Reshaping an antibody against a Pelosinus YlbF/YmcA protein

The target was a Pelosinus protein annotated as control of competence regulator ComK, YlbF/YmcA, possibly just one domain of it. Its site was a helical surface mixing charged side chains with aromatic and small nonpolar ones.

Target: MRFLHKYIEDPFVSNLVNELDGFIDDRRNRAFRQYHKTEEYQKMAAEIEKLREQLSSLDEKLLEQYETVVFQEQNYTSTHEYLQGVLDGIVLRNVFYSLHLNEPAK

Starting antibody Fv: VH: QVQLVQSGAEVKKPGASVKVSCRASGYTSAPYNVSWVRQAPGQGLEWMGWINTYYRETDYSQKLQGRVTMTTDTSTNTVYMELRTLQSDDTAVYYCARGQPAYYGYDNGPTLRVWGQGTTVTVSS VL: DVVMTQSPLSLPVTLGQPASISCRSSQSLLNKVGLNFLNWFQQGPGQSPRRLIYKGDNRSSGVPDRFSGSGSGTDFTLKISRVEAEDVGVYYCMQTLQSPPTFGGGTKVEIK

In silico complex, binder last:
């Protein structure tokens, strides 16, 4: 389910929201690929692989169902966190400009 | 439990193309990296490339770049490998194989836990 | 590309005796956190490959405990503690640390 579609009644806004959803997905995937190269992630990934090997031997279909729901939840969460980060970045930039404009340009 | 079932054997002439399918019995939305590996008669294994079944990203071996295309159809849980401009040295058994799903950034290359039964492709004039 | 060299190319064995297969890579397969990106496969006559060992020494589910992997960096060994008739076939190592993944040339295990 797309994050921003709940605000859509205007076709122009709908098209913009679709483009933003695609951009957000791309940015999250790029960040995802970067952090999986870290040593901390590599240690965690090794543990996940061993545990998943054991779980899959018990009931792989149930494991896949569980993982799919968790994956959907993670996509939802990471989209919200990304957007909050964008908003916070805008606020921080505006704060810095306010401090700069109040001091030297006068 | 999870199986990869491939399409049947094919006989082709030089210059033709072949498209091999690989259908998984598992859950259709999982982001698997599905590799294709081939084995010429009496020879070893050669990695051809992979495709991610969710993101549709591909990585092809340099030897085959330009001649190979991998695609996925999520509605049928099927991955396809097409090899174009066939020559006699493309005669081989073609396997699809995959490891664990690439959830949450877990993707350290294929460990190839599950293999299809193989598809024999014979290229002769 | 990373070159994977297996030895021996052919390994005649006696039932019930141990067997050992060597795999050497042209580059280290050990990453920064101590994981070895080396896998082992067995291909029985007329069959698809089957994964035996992943990440150097981890036995796949359903693989008998007579199979073990060892080694690190550039030198790896697959050991069968007591060979059974079903162990015949060709064994391959594969590295996945560097793209492209590459296989060894194979070791054919036969009963004497």
């Amino acid at each position: 389910m797309r994050f921003l579609h709940k605000y859509i009644e205007d076709p122009f806004v709908s098209n913009l929201v679709n483009e933003l959803d695609g951009f957000i997905d791309d940015r999250r995937n790029r960040a995802f690929r970067q952090y999986h190269k870290t040593e901390e992630y590599q240690k965690m990934a090794a543990e996940i692989e061993k545990l998943r090997e054991q779980l899959s031997s018990l009931d792989e279909k149930l494991l896949e169902q569980y993982e799919t729901v968790v994956f959907q939840e993670q996509n939802y969460t990471s989209t919200h966190e990304y957007l909050q980060g964008v908003l916070d970045g805008i606020v921080l930039r505006n704060v810095f400009y306010s401090l700069h404009l109040n001091e030297p340009a006068k | 439990q999870v199986q990869l079932v491939q399409s049947g054997a094919e006989v082709k002439k030089p210059g033709a193309s072949v498209k091999v399918s690989c259908r998984a019995s598992g859950y259709t939305s999982a982001p698997y990296n599905v590799s294709w590996v081939r084995q010429a008669p009496g020879q070893g294994l050669e990695w051809m490339g992979w495709i991610n079944t969710y993101y549709r990203e591909t990585d092809y071996s340099q030897k085959l770049q330009g001649r190979v295309t991998m695609t996925t159809d999520t509605s049928t849980n099927t991955v396809y490998m097409e090899l174009r401009t066939l020559q006699s040295d493309d005669t081989a058994v073609y396997y699809c194989a995959r490891g664990q799903p690439a959830y949450y950034g877990y993707d350290n290359g294929p460990t190839l836990r599950v293999w299809g039964q193989g598809t024999t492709v014979t290229v002769s004039s | 590309d990373v070159v994977m060299t297996q030895s021996p190319l052919s390994l005649p064995v006696t039932l019930g005796q141990p067997a050992s297969i060597s795999c050497r890579s042209s580059q280290s397969l050990l990453n920064k956190v101590g994981l070895n990106f080396l896998n082992w496969f067995q291909q029985g006559p007329g069959q698809s490959p089957r994964r035996l060992i992943y990440k150097g020494d981890n036995r796949s589910s359903g693989v008998p405990d007579r199979f073990s992997g060892s080694g690190s960096g550039t030198d790896f060994t697959l050991k069968i503690s007591r060979v059974e008739a079903e162990d015949v076939g060709v064994y391959y190592c594969m590295q996945t640390l560097q793209s492209p993944p590459t296989f060894g040339g194979g070791t054919k295990v036969e009963i004497k």

Numbering runs sequentially along each chain, and antibody residues are marked VH or VL. Nothing was measured in a lab: every structure and outcome came from computation. Each variant was built on the best design so far, the parent, and compared with it.

The first variant combined VH P101→D and Y104→W in CDR-H3, and ranked lower. VH P101 had rested against target R52, whereas aspartate found no stable partner. Tryptophan reached target F71 and Q74 but gave up the backbone hydrogen bond to target Y41. Either loss may have mattered.

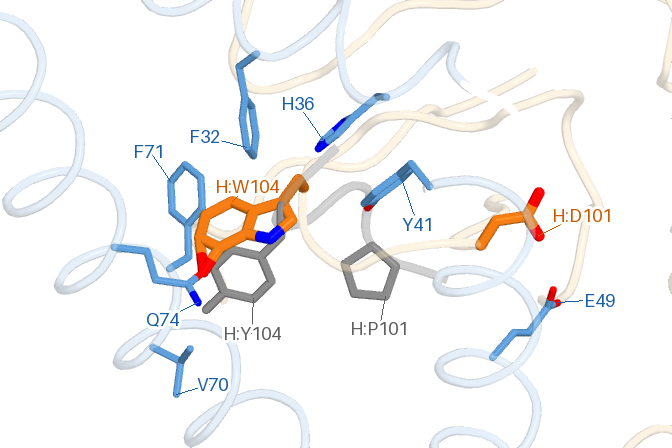
VH P101→D and Y104→W near target Y41, F71 and Q74, with old side chains gray, new ones orange and target residues blue. Throughout, dashed lines are the polar contacts of just the one model drawn; the description keeps to bonds found in a majority of the models.

With VH G26→Y in CDR-H1 and VL N31→D in CDR-L1, predicted binding was essentially unchanged. Tyrosine met target K61 and E64 where glycine had no regular contact, while aspartate grazed target Q42 as asparagine had. The added contact brought no evident gain, so the parent stayed.

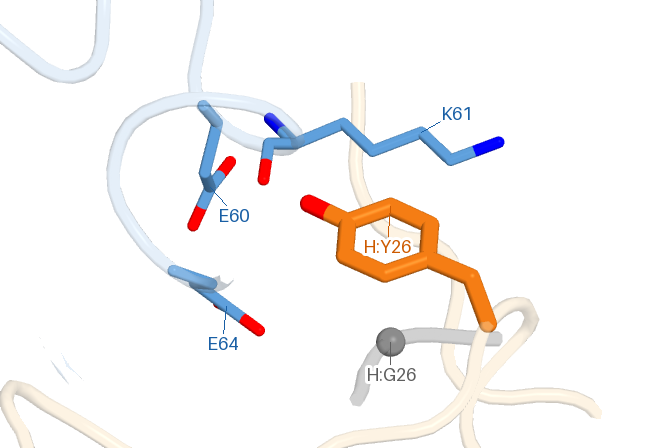
VH G26→Y beside target E60, K61 and E64.

VL Y54→F in the framework and VL N58→I in CDR-L2 were predicted to be tolerated, without displacing the parent. Phenylalanine lay against target E49 and E53 just as tyrosine had, suggesting the hydroxyl was dispensable. Isoleucine lost only a faint contact with target K50.

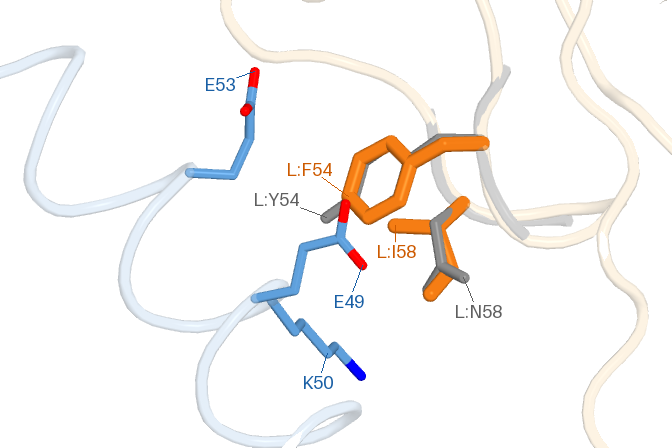
VL Y54→F and N58→I with target E49, K50 and E53.

Pairing VH Q100→Y with T111→D, both in CDR-H3, gave a poorer predicted binder. Tyrosine kept glutamine's contact with target R52, traded E49 for S56 and hydrogen-bonded to E53. Aspartate, however, put a negative charge near target E49, which threonine had only brushed. Repulsion may have outweighed the new bond.

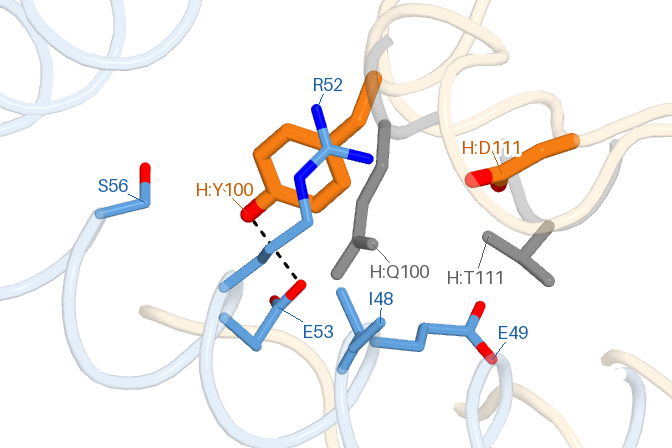
VH Q100→Y and T111→D near target E49, R52, E53 and S56.

The CDR-H3 swaps VH Q100→M and Y106→W were predicted to boost binding. Methionine retained target E49 and R52 and added I48, a natural partner for a flexible nonpolar chain. Tyrosine had sat against target A45, but tryptophan settled against F32 and R33, where a broad ring suits both aromatic and cationic neighbors. Both swaps entered the parent.

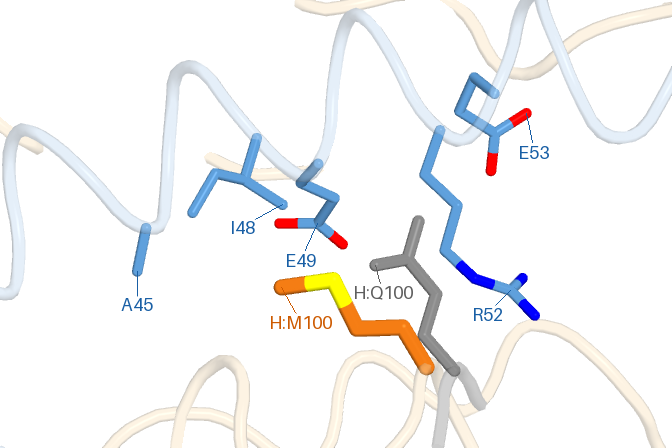
VH Q100→M among target I48, E49 and R52.

Reverting VH W106→Y alongside VH N108→L in the same loop left the ranking about level. Tyrosine lost target F32 and R33, while leucine lay against A45, replacing asparagine's slight contact with Q42. Leucine may have compensated, or tryptophan may have contributed little. The parent was retained.

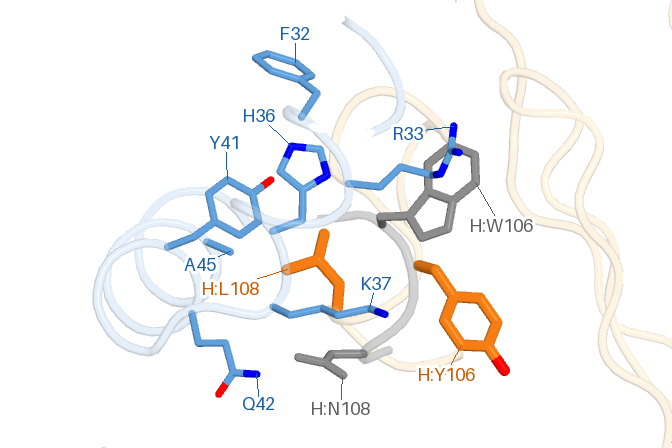
VH W106→Y and N108→L with target F32, R33, Q42 and A45.

Predicted binding was reduced by VL L35→W in CDR-L1 together with VL Y54→S. Tryptophan kept leucine's contact with target A46 but not Q42, and VL N31 lost its hydrogen bond to Q42. Serine hardly reached target E49, probably too small to replace a ring spanning E49 and E53.

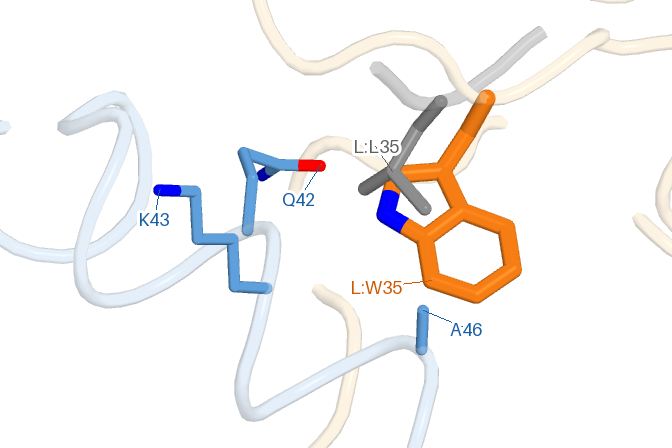
VL L35→W near target Q42, K43 and A46.

A variant carrying VH T28→F in CDR-H1 and VL N58→I ranked below the parent. Threonine had hydrogen-bonded to target T68; phenylalanine, lacking a hydroxyl, only skimmed E64 and T68. Isoleucine now leaned on target K50. Since it had appeared in a tolerated pair, the lost bond was the likelier cause.

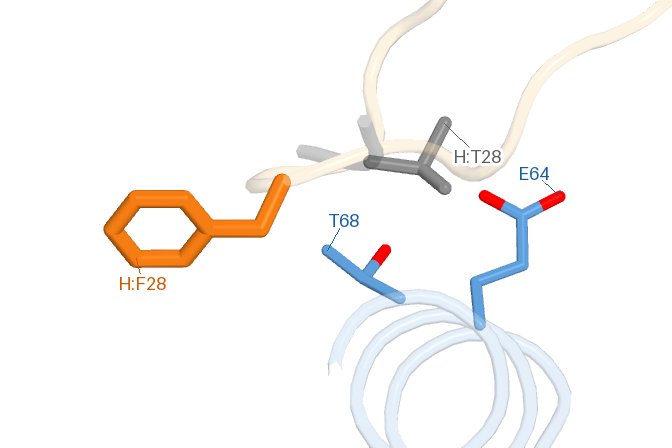
VH T28→F beside target E64 and T68.

VH P101→H and N108→T, both in CDR-H3, were predicted to be damaging. Histidine kept proline's contact with target E67 but exchanged R52 for F71, while threonine grazed A45 instead of Q42. As with aspartate, replacing proline cost the R52 contact, and perhaps some loop rigidity.

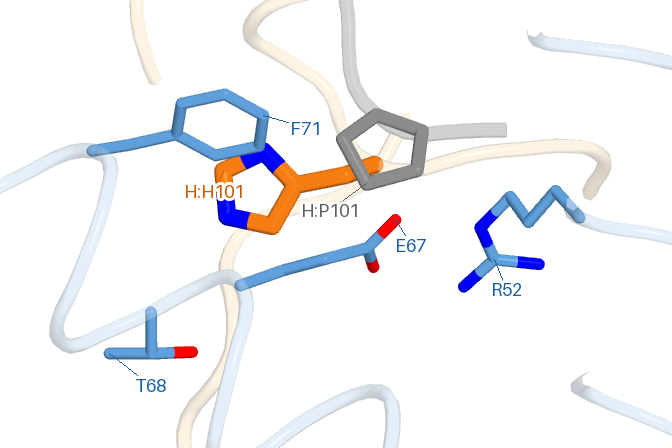
VH P101→H with target R52, E67 and F71.

Next came VH D107→R in CDR-H3 with VL L35→V, a poorer predicted binder. Aspartate had been loosely near target K37; arginine pressed against it, plausibly an unfavorable meeting of positive charges. The shorter valine held target A46 but lost Q42.

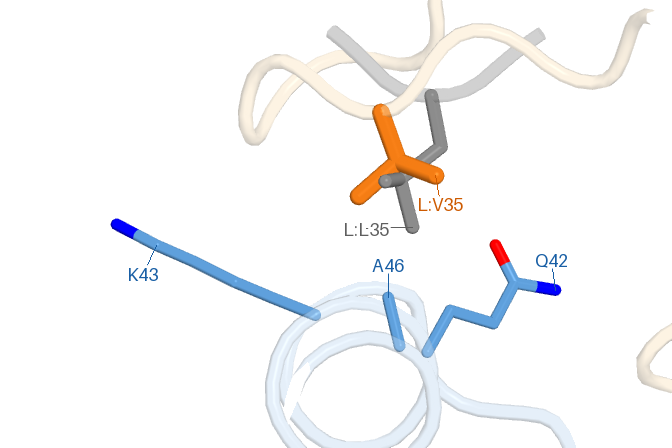
VL L35→V near target Q42, K43 and A46.

Predicted binding improved with VH G105→D in CDR-H3 and VL L35→T. Glycine had only brushed target H36, whereas aspartate hydrogen-bonded to Q42 and sat against A45. Threonine largely withdrew from leucine's partners, target Q42 and A46, while VL V33 picked up Q42. Losing leucine's contacts was evidently affordable here, perhaps thanks to the new bond. Both swaps were carried forward.

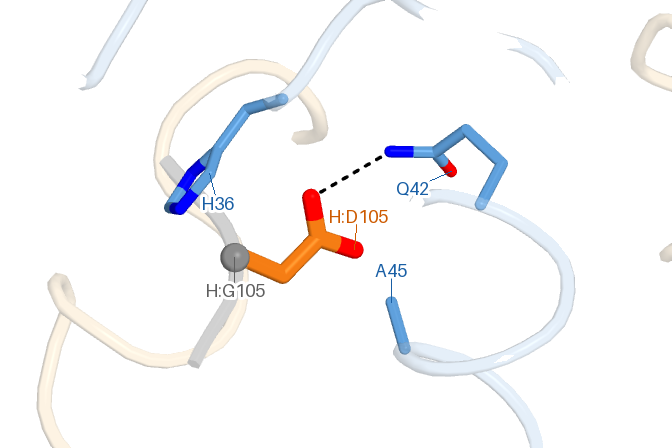
VH G105→D with target H36, Q42 and A45.

VH R98→S, at the base of CDR-H3, and VL Y54→N ranked far lower. Serine abandoned arginine's salt bridge to target E64. Asparagine hydrogen-bonded to target E49 but no longer covered E49 and E53 as the ring had. Weakening two separate acidic patches at once could explain the large drop.

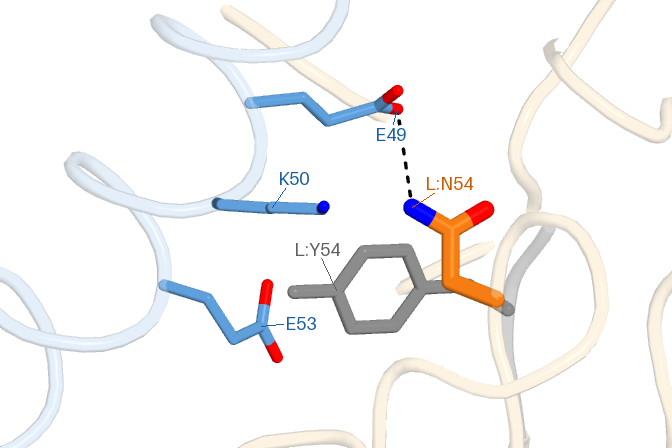
VL Y54→N beside target E49, K50 and E53.

Combining VH Y55→K in CDR-H2 with VH T111→D was predicted to diminish binding. Lysine preserved tyrosine's contact with target N29 and added a hydrogen bond. Aspartate again crowded the like-charged target E49, making it the shared suspect in two lower-ranked variants, though it was never tested alone.

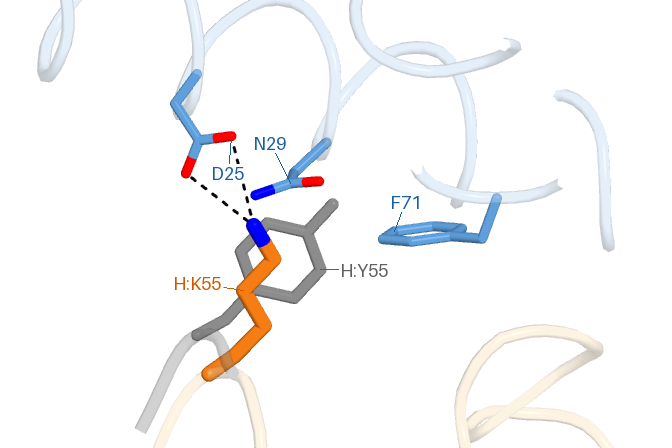
VH Y55→K near target D25, N29 and F71.

The variant with VH M100→G and D105→N in CDR-H3 was a poorer predicted binder. Glycine surrendered methionine's hold on target E49 and scarcely reached R52. Asparagine, although similar in shape to aspartate, lost the Q42 hydrogen bond and the A45 contact. VH P101 and Y104 also lost contacts, suggesting a wider loosening of the loop.

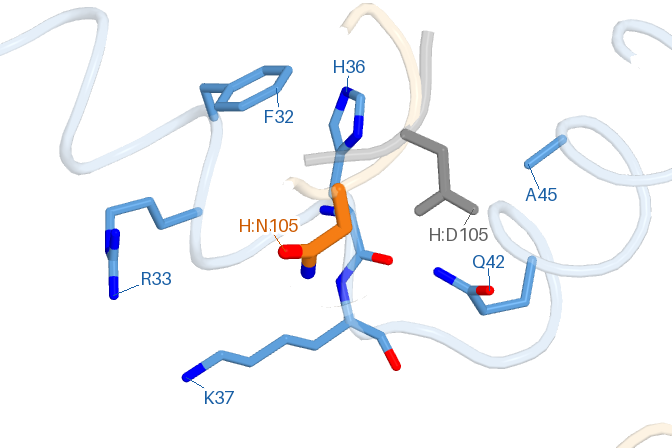
VH D105→N with target F32, H36, Q42 and A45.

VH A30→L in CDR-H1 and VL P101→Y in CDR-L3 were predicted to be advantageous. Alanine had only skirted target E67, T68 and F71, while the longer leucine nestled against E64, E67 and T68, presumably meeting their nonpolar portions. Neither residue at VL 101 engaged the target consistently, so contacts cannot explain any contribution from that swap. This variant became the parent.

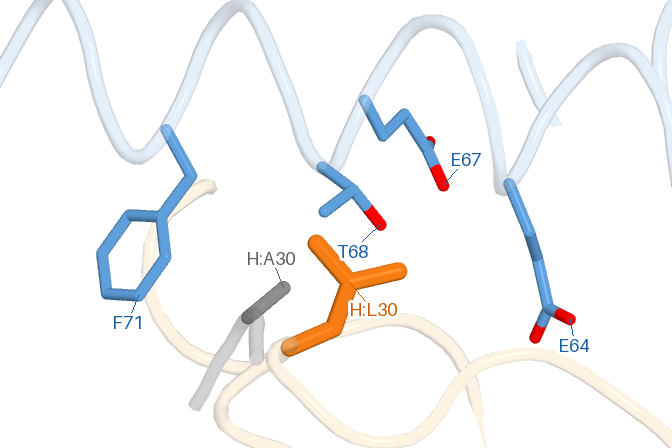
VH A30→L among target E64, E67, T68 and F71.

With VH N108→T and VL S61→K in CDR-L2, predicted binding was reduced. Lysine kept serine's backbone hydrogen bond to target E53 and added S57, while threonine lost a faint contact with E49. Elsewhere, the salt bridge from VH D107 to target K37 disappeared, a possible cause that neither swap could be tied to alone.

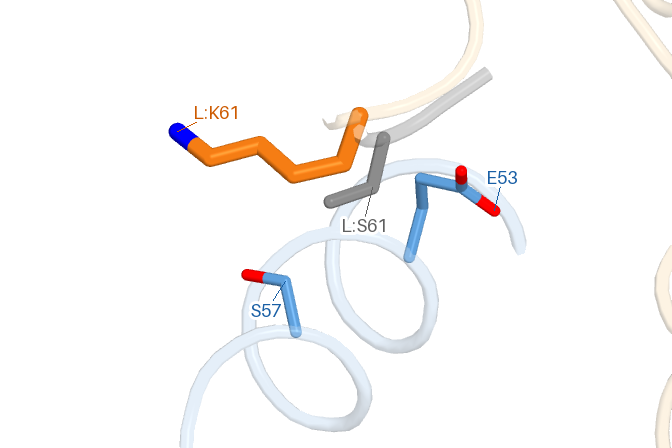
VL S61→K beside target E53 and S57.

The best design overall carried VH A30→L, Q100→M, G105→D and Y106→W, plus VL L35→T and P101→Y. It ranked far above the start, with a confidently modelled interface.

Final design: VH: QVQLVQSGAEVKKPGASVKVSCRASGYTSLPYNVSWVRQAPGQGLEWMGWINTYYRETDYSQKLQGRVTMTTDTSTNTVYMELRTLQSDDTAVYYCARGMPAYYDWDNGPTLRVWGQGTTVTVSS VL: DVVMTQSPLSLPVTLGQPASISCRSSQSLLNKVGTNFLNWFQQGPGQSPRRLIYKGDNRSSGVPDRFSGSGSGTDFTLKISRVEAEDVGVYYCMQTLQSPYTFGGGTKVEIK

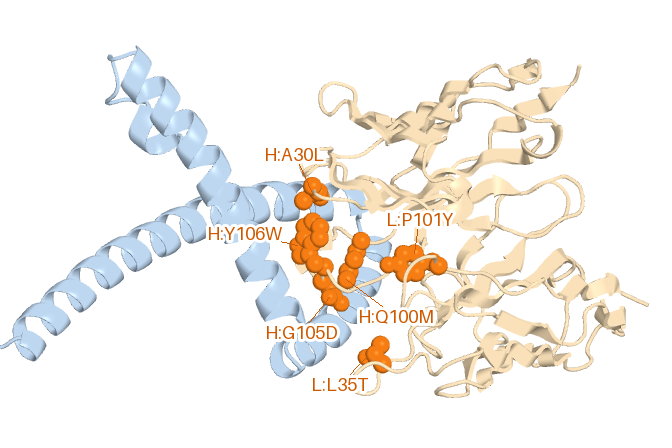
The final complex, with the target pale blue, the antibody pale orange and side chains differing from the start as orange spheres.

The predictions favored a binder that answered this target's charges. VH R98 and R113 paired with target E64 and E60, VL K55 and R51 with target E49 and E53, and VH E57 and D107 with target R33 and K37. Hydrogen bonding was favored from aspartate at VH 105 to target Q42, and probably from threonine at VH 28 to target T68.

They also favored well-placed nonpolar bulk: leucine at VH 30 by target E64, E67 and T68, methionine and proline at VH 100 and 101 by target R52, and an aromatic ring at VL 54 across target E49 and E53. Tryptophan at VH 106 covered target F32, R33 and H36, though it did not appear essential, and VH Y104 held target Y41 through its backbone.

Because swaps came in pairs, individual credit remains an inference. Still, the predictions argued against an acid at VH 111, a base at VH 107, threonine at VH 108, small polar residues at VL 54, and above all losing VH R98 together with the VL 54 ring.